Side-chain replacements in an antibody Fv against a DUF1059 protein

Our target is a DUF1059 domain-containing protein from Paraburkholderia: MTRKYIDCREFPSETNCTVALSADSDGELLEAAVQHAVSVHKHADSPELREQLKTLFHEGTPPVEARHA

We start from this antibody Fv: VH: QVQLQQSGPRLVRPSQTLSLTCAISGDSVSSTGVAWSWIRQSPSRGLEWLGRTFYYSKWYNDYAVSVKSRITVNPDTSRNQFTLQLNSVTPEDTALYYCARETSGEETPFLGLFDYWGQGTLVTVSS VL: QSALTQPASVSGSPGQSITISCTGTSSRVRRLNDVNWYQQHPDKAPKVLLYETSKRPSGVSSRFSGSKSGNTASLTISGLQAEDQADYHCSSYELFLLYVFGGGTKLTVL

Predicted structure:
């Protein structure tokens, strides 16, 4: 399995969230990301959310400083 | 061809509940691959998405964070329509309210397109 | 403020080309997602002008084109005509804000 991450710093939010999540499997990362989106960002857990989150994973580890466009 | 017809009161007093209905012809509120949204427009905030309902094996809702504590969007399959309820309104909720159908883009499922809009209902919130 | 920034107004003369920008508001966000553009004439609901940044629905003139670069999407209208005078809105999907709209741009054709 290739380690991947998702980084809240890449997305505008009401809280300016700085959480990043990493895991060695896509399944673990997806479940962690869904739990975070639901409990912190108040999303509904839906098939549409889950499909969206999968498209946002990056290989490797989150950078120390947020990336800029 | 899809048409969305809105109905509901145009004047609501502060602290009351704003309720609007959007009747659908040419599609089903329970169709997969689409979502049913409410969007409002005001001079100070422009267009503002409020929330949606959609069916995928069961019913789901998503709401904008700014209104999530006050909003409900419900489907009504027997009448082929969906509703907006916005509780505890203030004059800042005065706006032109639209219902709209959202469909997925061809290549990205989350960059959806509001391809059909209702005629709009101007709702004034005042004493 | 909206998460997408558009100029409040632009103007042009018949036959000219103009461009309307739509920029993400945070320098820390990744590149802008695909955007949709809507045209809205007075007292009418918005209608789709472009989707997925650059795609035109059936019935939309090829004078309307779209692109994006970095954190900015652009709508270009070539060969301006009087009927192009309208409000133009960009929208995009944001993971936590869901659907966002730009503040809108009023195009005046002089």
């Amino acid at each position: 399995m290739t380690r991947k991450y998702i980084d809240c710093r890449e997305f505008p939010s009401e809280t300016n969230c700085t959480v990043a999540l990493s895991a060695d499997s896509d399944g673990e990362l997806l479940e962690a990301a869904v739990q975070h989106a639901v409990s912190v960002h108040k999303h509904a857990d839906s098939p549409e959310l889950r499909e969206q989150l999968k498209t946002l994973f990056h290989e490797g580890t989150p950078p120390v400083e947020a990336r800029h466009a | 061809q899809v048409q969305l017809q809105q109905s509901g009161p145009r004047l609501v007093r502060p602290s009351q509940t704003l309720s609007l209905t959007c009747a659908i012809s040419g599609d089903s509120v329970s169709s997969t691959g689409v979502a049913w949204s409410w969007i409002r427009q005001s001079p100070s905030r422009g267009l503002e998405w409020l929330g949606r309902t959609f069916y995928y094996s069961k019913w789901y809702n998503d709401y904008a964070v700014s209104v999530k504590s006050r909003i409900t969007v419900n489907p009504d399959t027997s009448r082929n329509q969906f509703t907006l309820q916005l509780n505890s309104v203030t004059p800042e909720d005065t706006a032109l309210y639209y219902c709209a159908r959202e469909t997925s883009g061809e290549e990205t499922p989350f960059l959806g397109l509001f391809d059909y809009w209702g005629q709009g209902t101007l709702v004034t919130v005042s004493s | 403020q909206s998460a997408l920034t558009q100029p409040a107004s632009v103007s042009g003369s018949p036959g000219q080309s103009i461009t309307i920008s739509c920029t993400g508001t945070s320098s820390r966000v990744r590149r802008l997602n695909d955007v949709n553009w809507y045209q809205q004439h007075p007292d009418k609901a918005p209608k789709v002008l472009l989707y997925e940044t650059s795609k035109r629905p059936s019935g939309v003139s090829s004078r309307f084109s779209g692109s994006k670069s970095g954190n900015t999407a652009s709508l270009t209208i070539s060969g301006l005509q009087a009927e192009d005078q309208a409000d133009y809105h960009c929208s995009s999907y944001e993971l936590f804000l869901l659907y966002v709209f730009g503040g809108g741009t009023k195009l005046t054709v002089l």

Every structure here is computed, and every verdict on binding comes from a prediction rather than a measurement.

The first candidate is LC Glu94Met + Phe96Trp, with the light chain (LC) and heavy chain (HC) each numbered sequentially. LC Glu94 rests against target Pro12, and LC Phe96 sits among target Cys8, Phe11, Ser13 and His41. The result is a large predicted gain, and this becomes the running best. The tryptophan keeps those neighbors, reaches target His36 and Ala37, and hydrogen-bonds through its backbone to His43, while the methionine only grazes Phe11 and Pro12. Elsewhere, a salt bridge from HC Arg52 to target Glu48 disappears. The larger ring probably fills its pocket better, though this pair cannot apportion the credit.

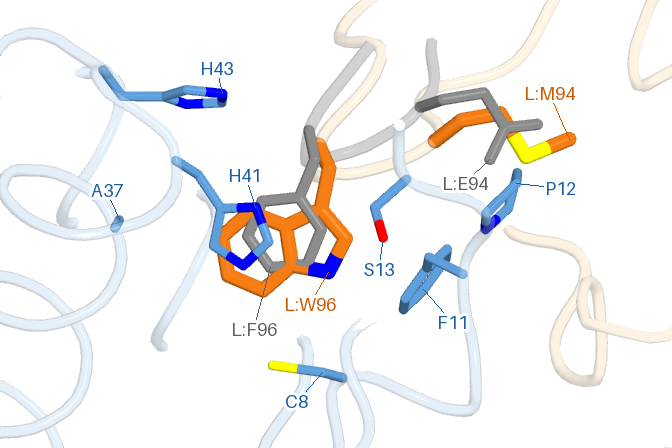
LC Glu94Met + Phe96Trp near target Cys8, Phe11, Pro12 and His41, with old side chains gray, new ones orange and target residues blue. The close-ups each come from a single predicted structure, whose polar contacts are dashed; the text follows the consensus of the predictions, so the two can differ.

Next comes LC Met94Ala, which trims that methionine at the edge of target Phe11 and Pro12. The calculation disfavors it. Alanine still touches Pro12, and LC Asn71 loses target Ala69, but these contacts do little to explain the preference for methionine.

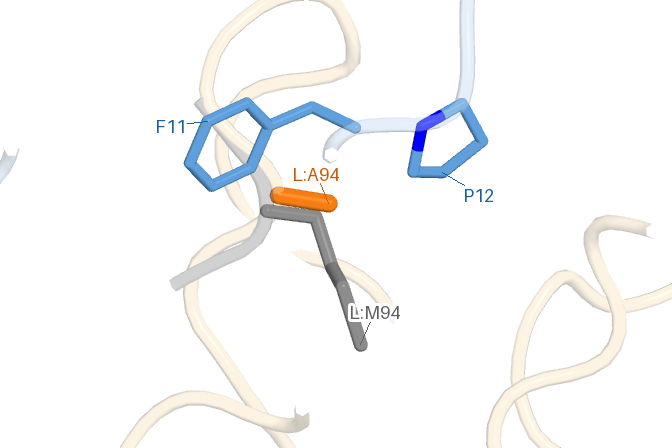
LC Met94Ala beside target Phe11 and Pro12.

On the other chain, HC Tyr56His changes a ring that lies against target Pro47. This is expected to hurt. Histidine keeps the contact, so perhaps its smaller, more polar ring simply offers proline a poorer surface.

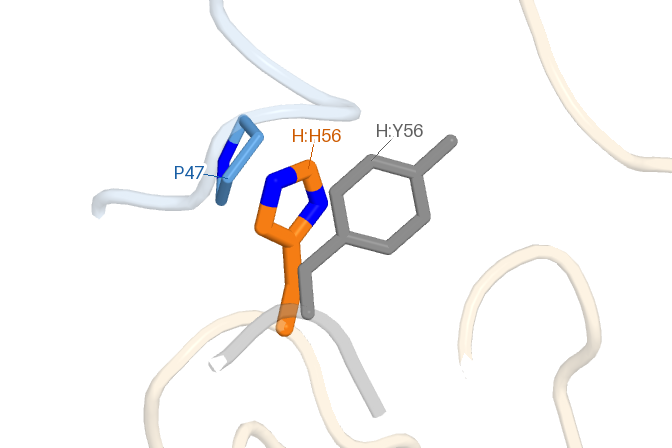
HC Tyr56His beside target Pro47.

Now consider HC Phe110Ile + LC Leu98Thr. The phenylalanine touches target Gln52 and Thr55 on a helix, and the leucine touches His43 in a loop. We get a predicted loss. Isoleucine keeps both helix contacts and adds target Glu51, but threonine has no stable partner, and LC Trp96 slips away from target Phe11 and Ser13. The cost may lie in that disturbed LC loop, although neither replacement is tested alone.

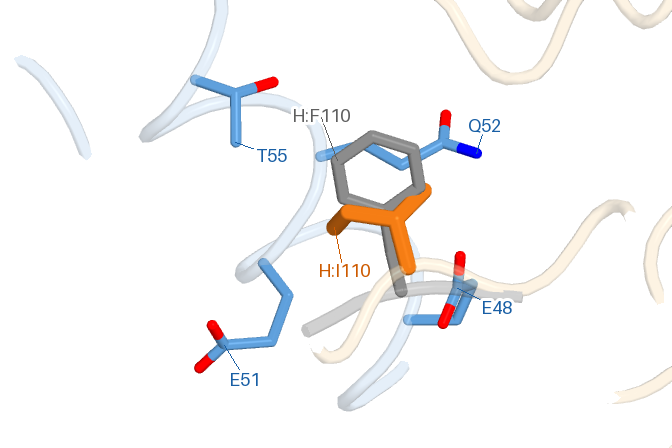
HC Phe110Ile near target Glu48, Glu51, Gln52 and Thr55.

With LC Arg28Lys + Trp96Phe, we change the pocket tryptophan and an arginine that touches target Arg9 and Asn16 and hydrogen-bonds to the backbone of Cys17. This candidate is expected to be a weaker binder. Lysine meets only target Pro12, and phenylalanine gives up His36, Ala37 and the bond to His43. Both may contribute, since lysine lacks arginine's spread of hydrogen-bond donors and the smaller ring covers less surface.

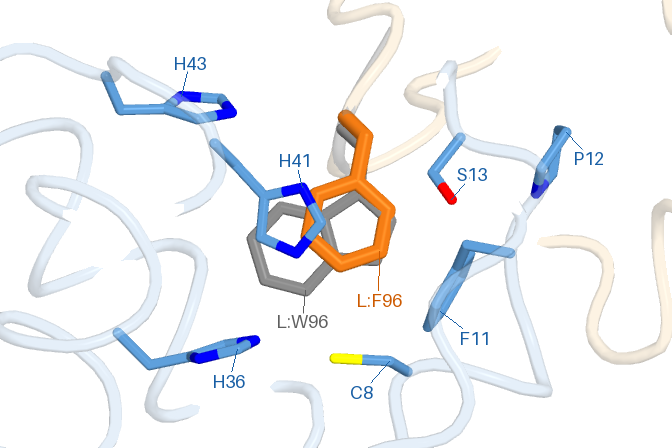
LC Trp96Phe among target Cys8, Phe11, His36, His41 and His43.

In HC Phe110Ser + LC Leu95Phe, we replace the ring beside target Gln52 and Thr55, along with a leucine lying against Phe11 and Leu56. The pair is predicted to be deleterious. Serine touches target Glu51 and Gln52, while the new phenylalanine adds Ile6, Ala37, His43 and Leu53. So more contacts need not mean a better fit: the ring may crowd this patch, or serine may offer the helix too little nonpolar surface.

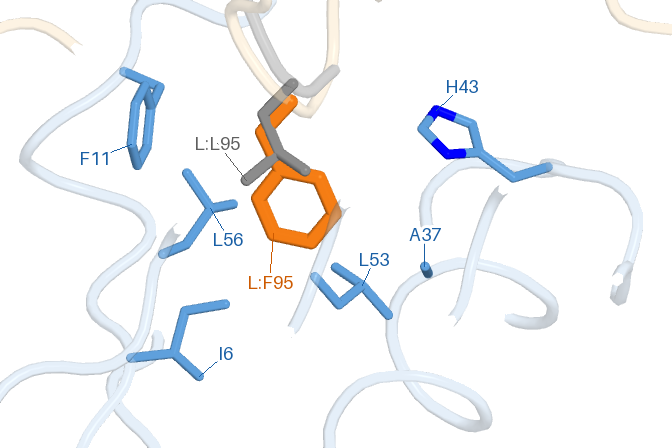
LC Leu95Phe among target Ile6, Phe11, Ala37, His43, Leu53 and Leu56.

HC Phe54Tyr + Tyr60Phe adds a hydroxyl to the ring beside target Glu48 and removes one from the ring beside Ser46 and Pro47. The exchange is disfavored by the calculation. HC Tyr54 picks up target Pro47 and a hydrogen bond to the Glu48 backbone, and HC Phe60 keeps its neighbors. The contacts leave this outcome unexplained.

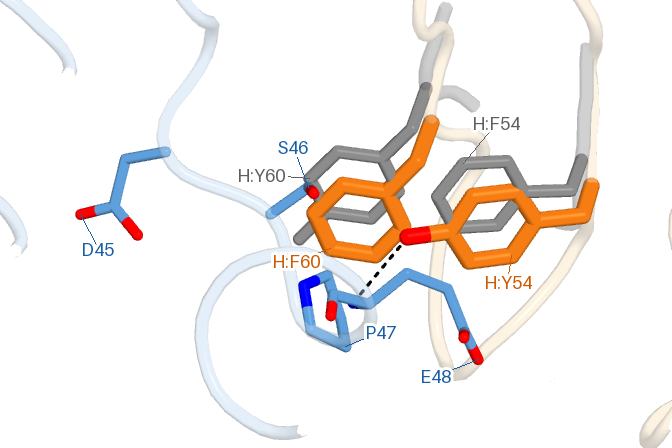
HC Phe54Tyr + Tyr60Phe along target Asp45, Ser46, Pro47 and Glu48.

Now take LC Arg28Asp + Arg31Val + Trp96Tyr + Tyr99Gln. We have met LC Arg28 at the target's Cys17 backbone and LC Trp96 in its pocket. LC Arg31 forms a salt bridge with target Glu10 and hydrogen-bonds to His58 and the backbones of Thr55 and Leu56, while LC Tyr99 hydrogen-bonds to target Gln52. The predicted loss is large. The antibody cannot be placed reliably, so we have no new contacts to read. Removing two positive charges and adding a negative one near Glu10 is a plausible cause, but the pocket ring changes too.

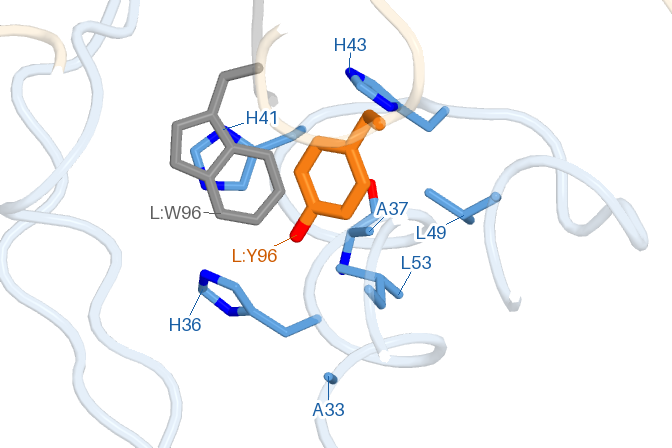
LC Trp96Tyr, with the variant laid onto the earlier design's pose, near target His36, Ala37, His41 and His43.

LC Leu95Asp puts a carboxylate in place of the leucine that touches target Phe11 and Leu56. It is predicted to be strongly deleterious, and no dependable binding arrangement emerges. Here a single replacement is responsible. The likely reason is that a charge must shed water to enter this oily patch and gets little in return.

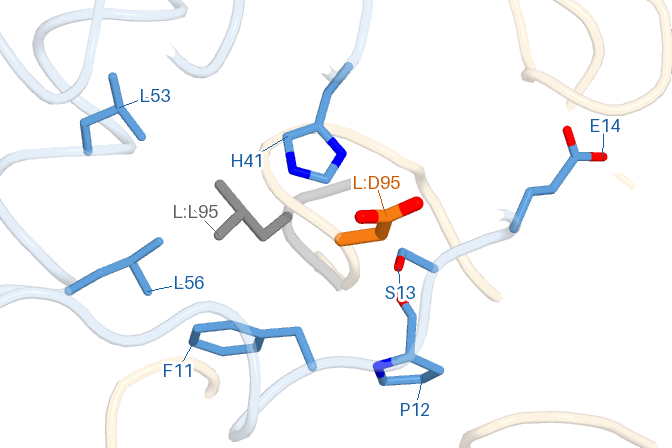
LC Leu95Asp with target Phe11, His41, Leu53 and Leu56.

HC Leu111His alters a residue that leans on target Glu48 and hydrogen-bonds to it through its own backbone. The change is predicted to be neutral, and the running best stays as it is. Histidine makes no lasting contact, but HC Phe110 takes over both interactions with Glu48, leaving target Gln52 and Thr55, and HC Pro109 moves against Gln52. The loop seems to compensate by shifting.

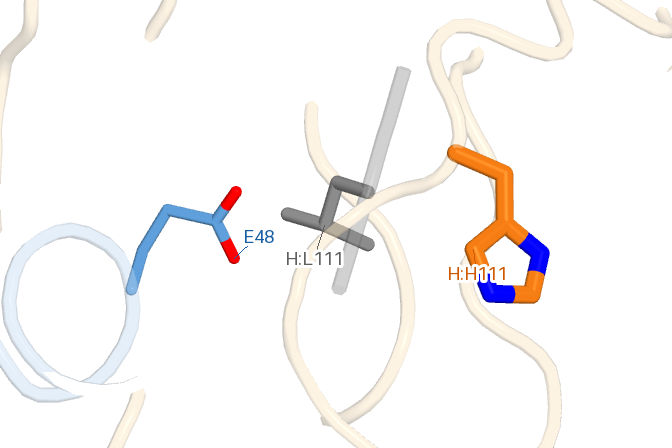
HC Leu111His near target Glu48.

HC Phe110Trp enlarges the ring that faces target Gln52 and Thr55. We should expect a weaker binder. Tryptophan touches the same residues, which suggests that the extra bulk finds nothing useful to do on this helix.

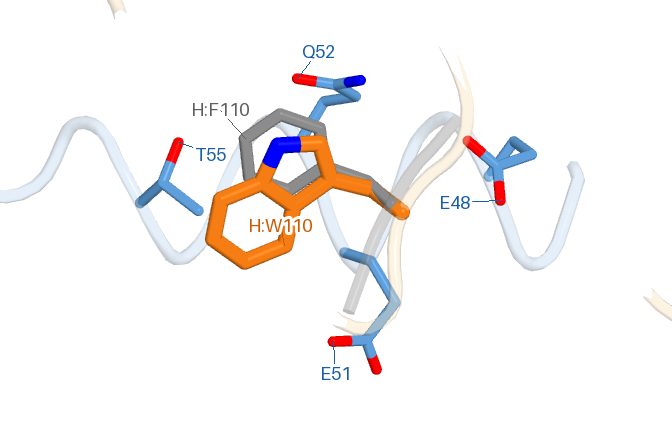
HC Phe110Trp near target Glu48, Glu51, Gln52 and Thr55.

The next candidate is HC Tyr60Val + LC Ser26Val + LC Arg28Trp + LC Arg31Gln. The tyrosine covers target Ser46 and Pro47, the serine brushes Pro12, and the arginines hold the Cys17 backbone and Glu10, respectively. The calculation strongly disfavors it and settles on no trustworthy complex. Losing the arginines' polar interactions could explain that, as could losing the ring against Pro47.

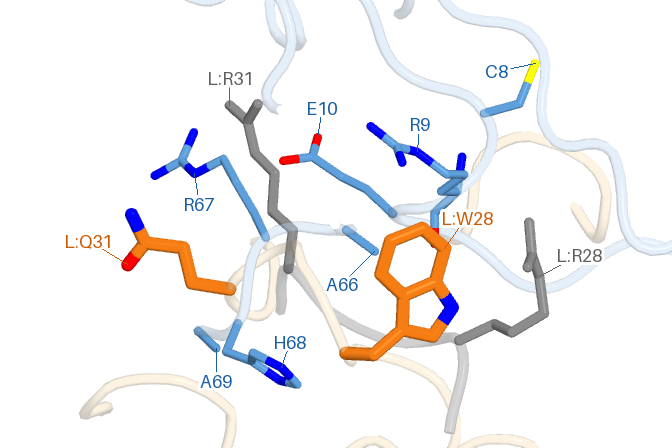
LC Arg28Trp + Arg31Gln, with the variant laid onto the earlier design's pose, near target Cys8, Arg9, Glu10 and Arg67.

LC Arg28Ser + Arg30Asn shortens the arginine at target Arg9, Asn16 and Cys17, and another that lies along Glu10, Arg67 and His68. This is expected to hurt. Both new side chains merely skim Glu10, so they are probably too short to stand in for arginine.

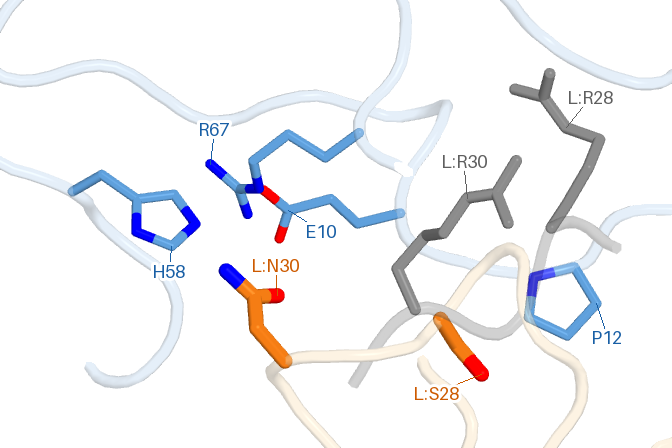
LC Arg28Ser + Arg30Asn, with the old binder laid onto the new pose, near target Glu10, Pro12, His58 and Arg67.

Now we see LC Trp96Phe by itself, at the ring that spans target Cys8, Phe11, Ser13, His36, Ala37 and His41. It gives a predicted loss. This time phenylalanine keeps His36, Ala37 and the backbone bond to His43, and reaches Leu53, but lets go of Phe11 and Ser13. Earlier it held those two and missed His36 and Ala37. Apparently phenylalanine can cover either side of the pocket, whereas tryptophan can bridge it.

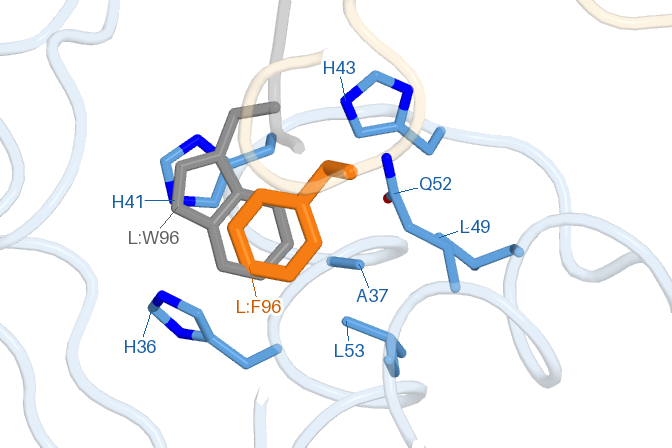
LC Trp96Phe, with the old binder laid onto the new pose, among target His36, Ala37, His41, His43 and Leu53.

HC Phe110Val swaps the ring at target Gln52 and Thr55 for a small branched side chain. It is predicted to be beneficial, and we carry it forward in the running best. Valine keeps Gln52 and trades Thr55 for Glu51. Given the tryptophan result, a compact side chain seems to sit more comfortably against this helix. Isoleucine and serine also reach Glu51, but their companion replacements keep us from judging them separately.

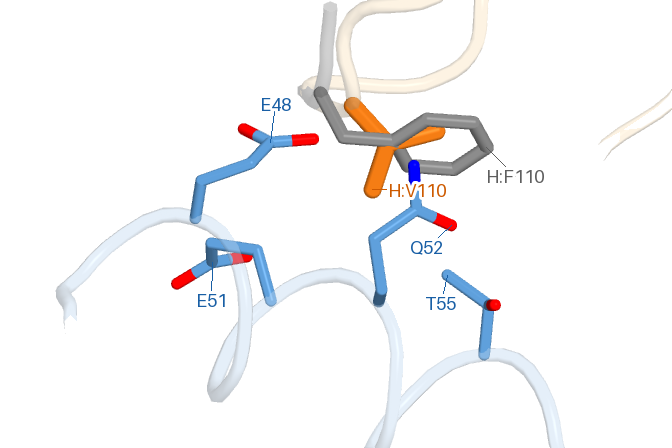
HC Phe110Val near target Glu48, Glu51, Gln52 and Thr55.

On that background comes LC Arg31His + Tyr93Thr + Trp96His + Leu98Thr. In order, the old residues pair with target Glu10, touch Gln52, fill the pocket by His41 and touch His43. This is expected to be a much weaker binder, and its position on the target is too uncertain to interpret. A small polar ring at LC 96 is a reasonable suspect, though the other replacements may share the blame.

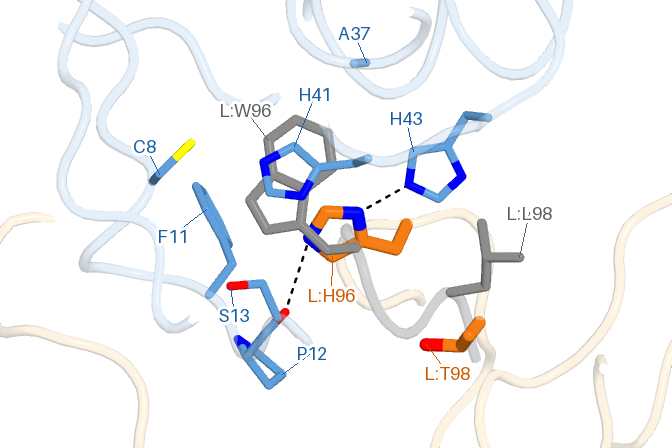
LC Trp96His + Leu98Thr with target Cys8, Phe11, His41 and His43.

Then comes LC Thr53Asp + Tyr93Leu + Leu98Gly + Tyr99Thr. The threonine has no regular target partner, the leucine touches target His43, and both tyrosines meet Gln52, LC Tyr99 through a hydrogen bond. The calculation strongly favors this candidate, which becomes the running best. Of the new residues, only LC Leu93 holds a contact, still with Gln52. The gains appear elsewhere: LC Ser27 meets target His68 and forms a backbone-to-backbone hydrogen bond with Ala69, and LC Arg28 bonds to the target's Cys8 backbone. Meanwhile LC Arg31 loses its bonds to target Glu10 and His58, and LC Trp96 loses target His36. Smaller side chains may let the light chain settle differently, but no single replacement can claim the gain.

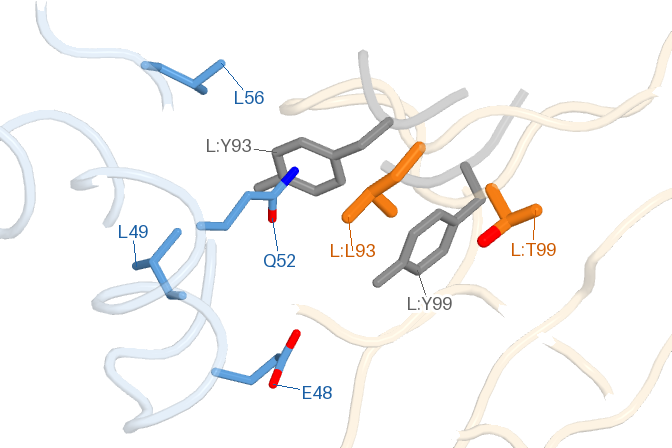
LC Tyr93Leu + Tyr99Thr near target Glu48, Leu49, Gln52 and Leu56.

LC Arg30Gln neutralizes an arginine that runs along target Arg67, His68 and Ala69, close to the positive charge of Arg67. The outcome is a predicted loss. Glutamine retains only Arg67, LC Ser27 loses target His68, and LC Arg28 loses target Glu10 and a bond to the Phe11 backbone. The arginine's reach along the target's tail seems to outweigh any repulsion.

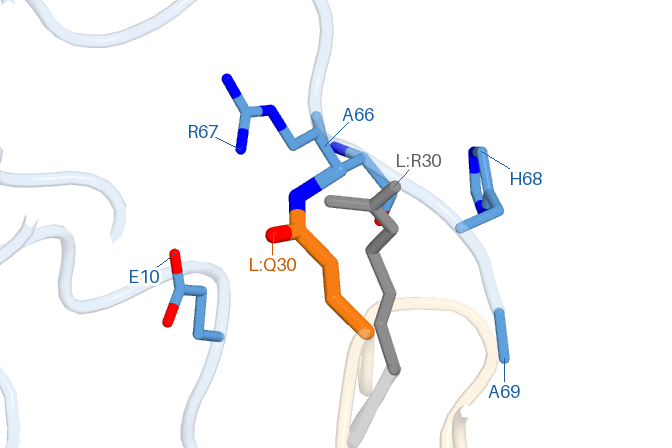
LC Arg30Gln near target Glu10, Arg67, His68 and Ala69.

The best design overall therefore combines HC Phe110Val with LC Thr53Asp + Tyr93Leu + Glu94Met + Phe96Trp + Leu98Gly + Tyr99Thr. It shows a large predicted gain over the start, and its interface is modelled with confidence.

Here is its sequence: VH: QVQLQQSGPRLVRPSQTLSLTCAISGDSVSSTGVAWSWIRQSPSRGLEWLGRTFYYSKWYNDYAVSVKSRITVNPDTSRNQFTLQLNSVTPEDTALYYCARETSGEETPVLGLFDYWGQGTLVTVSS VL: QSALTQPASVSGSPGQSITISCTGTSSRVRRLNDVNWYQQHPDKAPKVLLYEDSKRPSGVSSRFSGSKSGNTASLTISGLQAEDQADYHCSSLMLWLGTVFGGGTKLTVL

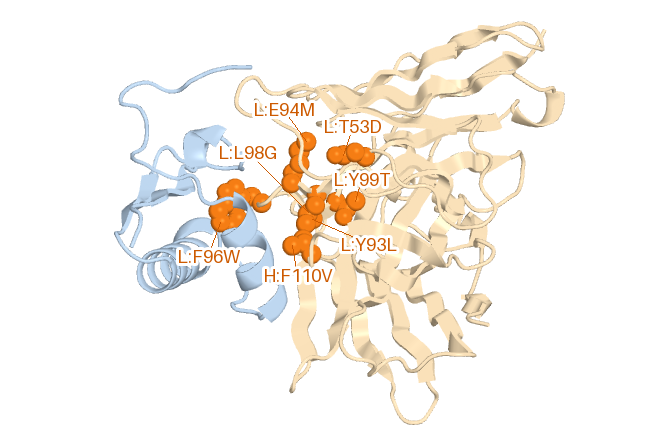
The whole final complex, with the target pale blue, the binder pale orange and side chains that differ from the start as orange spheres.

So what does this target want? At the center, the predictions favor tryptophan at LC 96, in the pocket lined by target Cys8, Ser13, Ala37, His41 and His43, and leucine at LC 95, against target Phe11, Leu53 and Leu56. Beside them, methionine is preferred to alanine at LC 94. They also favor long arginines at LC 28, to hydrogen-bond with the target backbone, and at LC 30, to lie along its tail.

On the heavy chain, they favor keeping the aromatic residues at HC 54, 56 and 60 around target Ser46 to Glu48, and a compact valine at HC 110 against target Glu51 and Gln52. Smaller residues at LC 93, 98 and 99 are favored as a set, together with LC Asp53.

The predictions argue against a negative charge at LC 95, a smaller ring at LC 96, a bulky ring at HC 110 and shorter substitutes for the arginines at LC 28 and 30, even where a nearby like charge makes a replacement look attractive.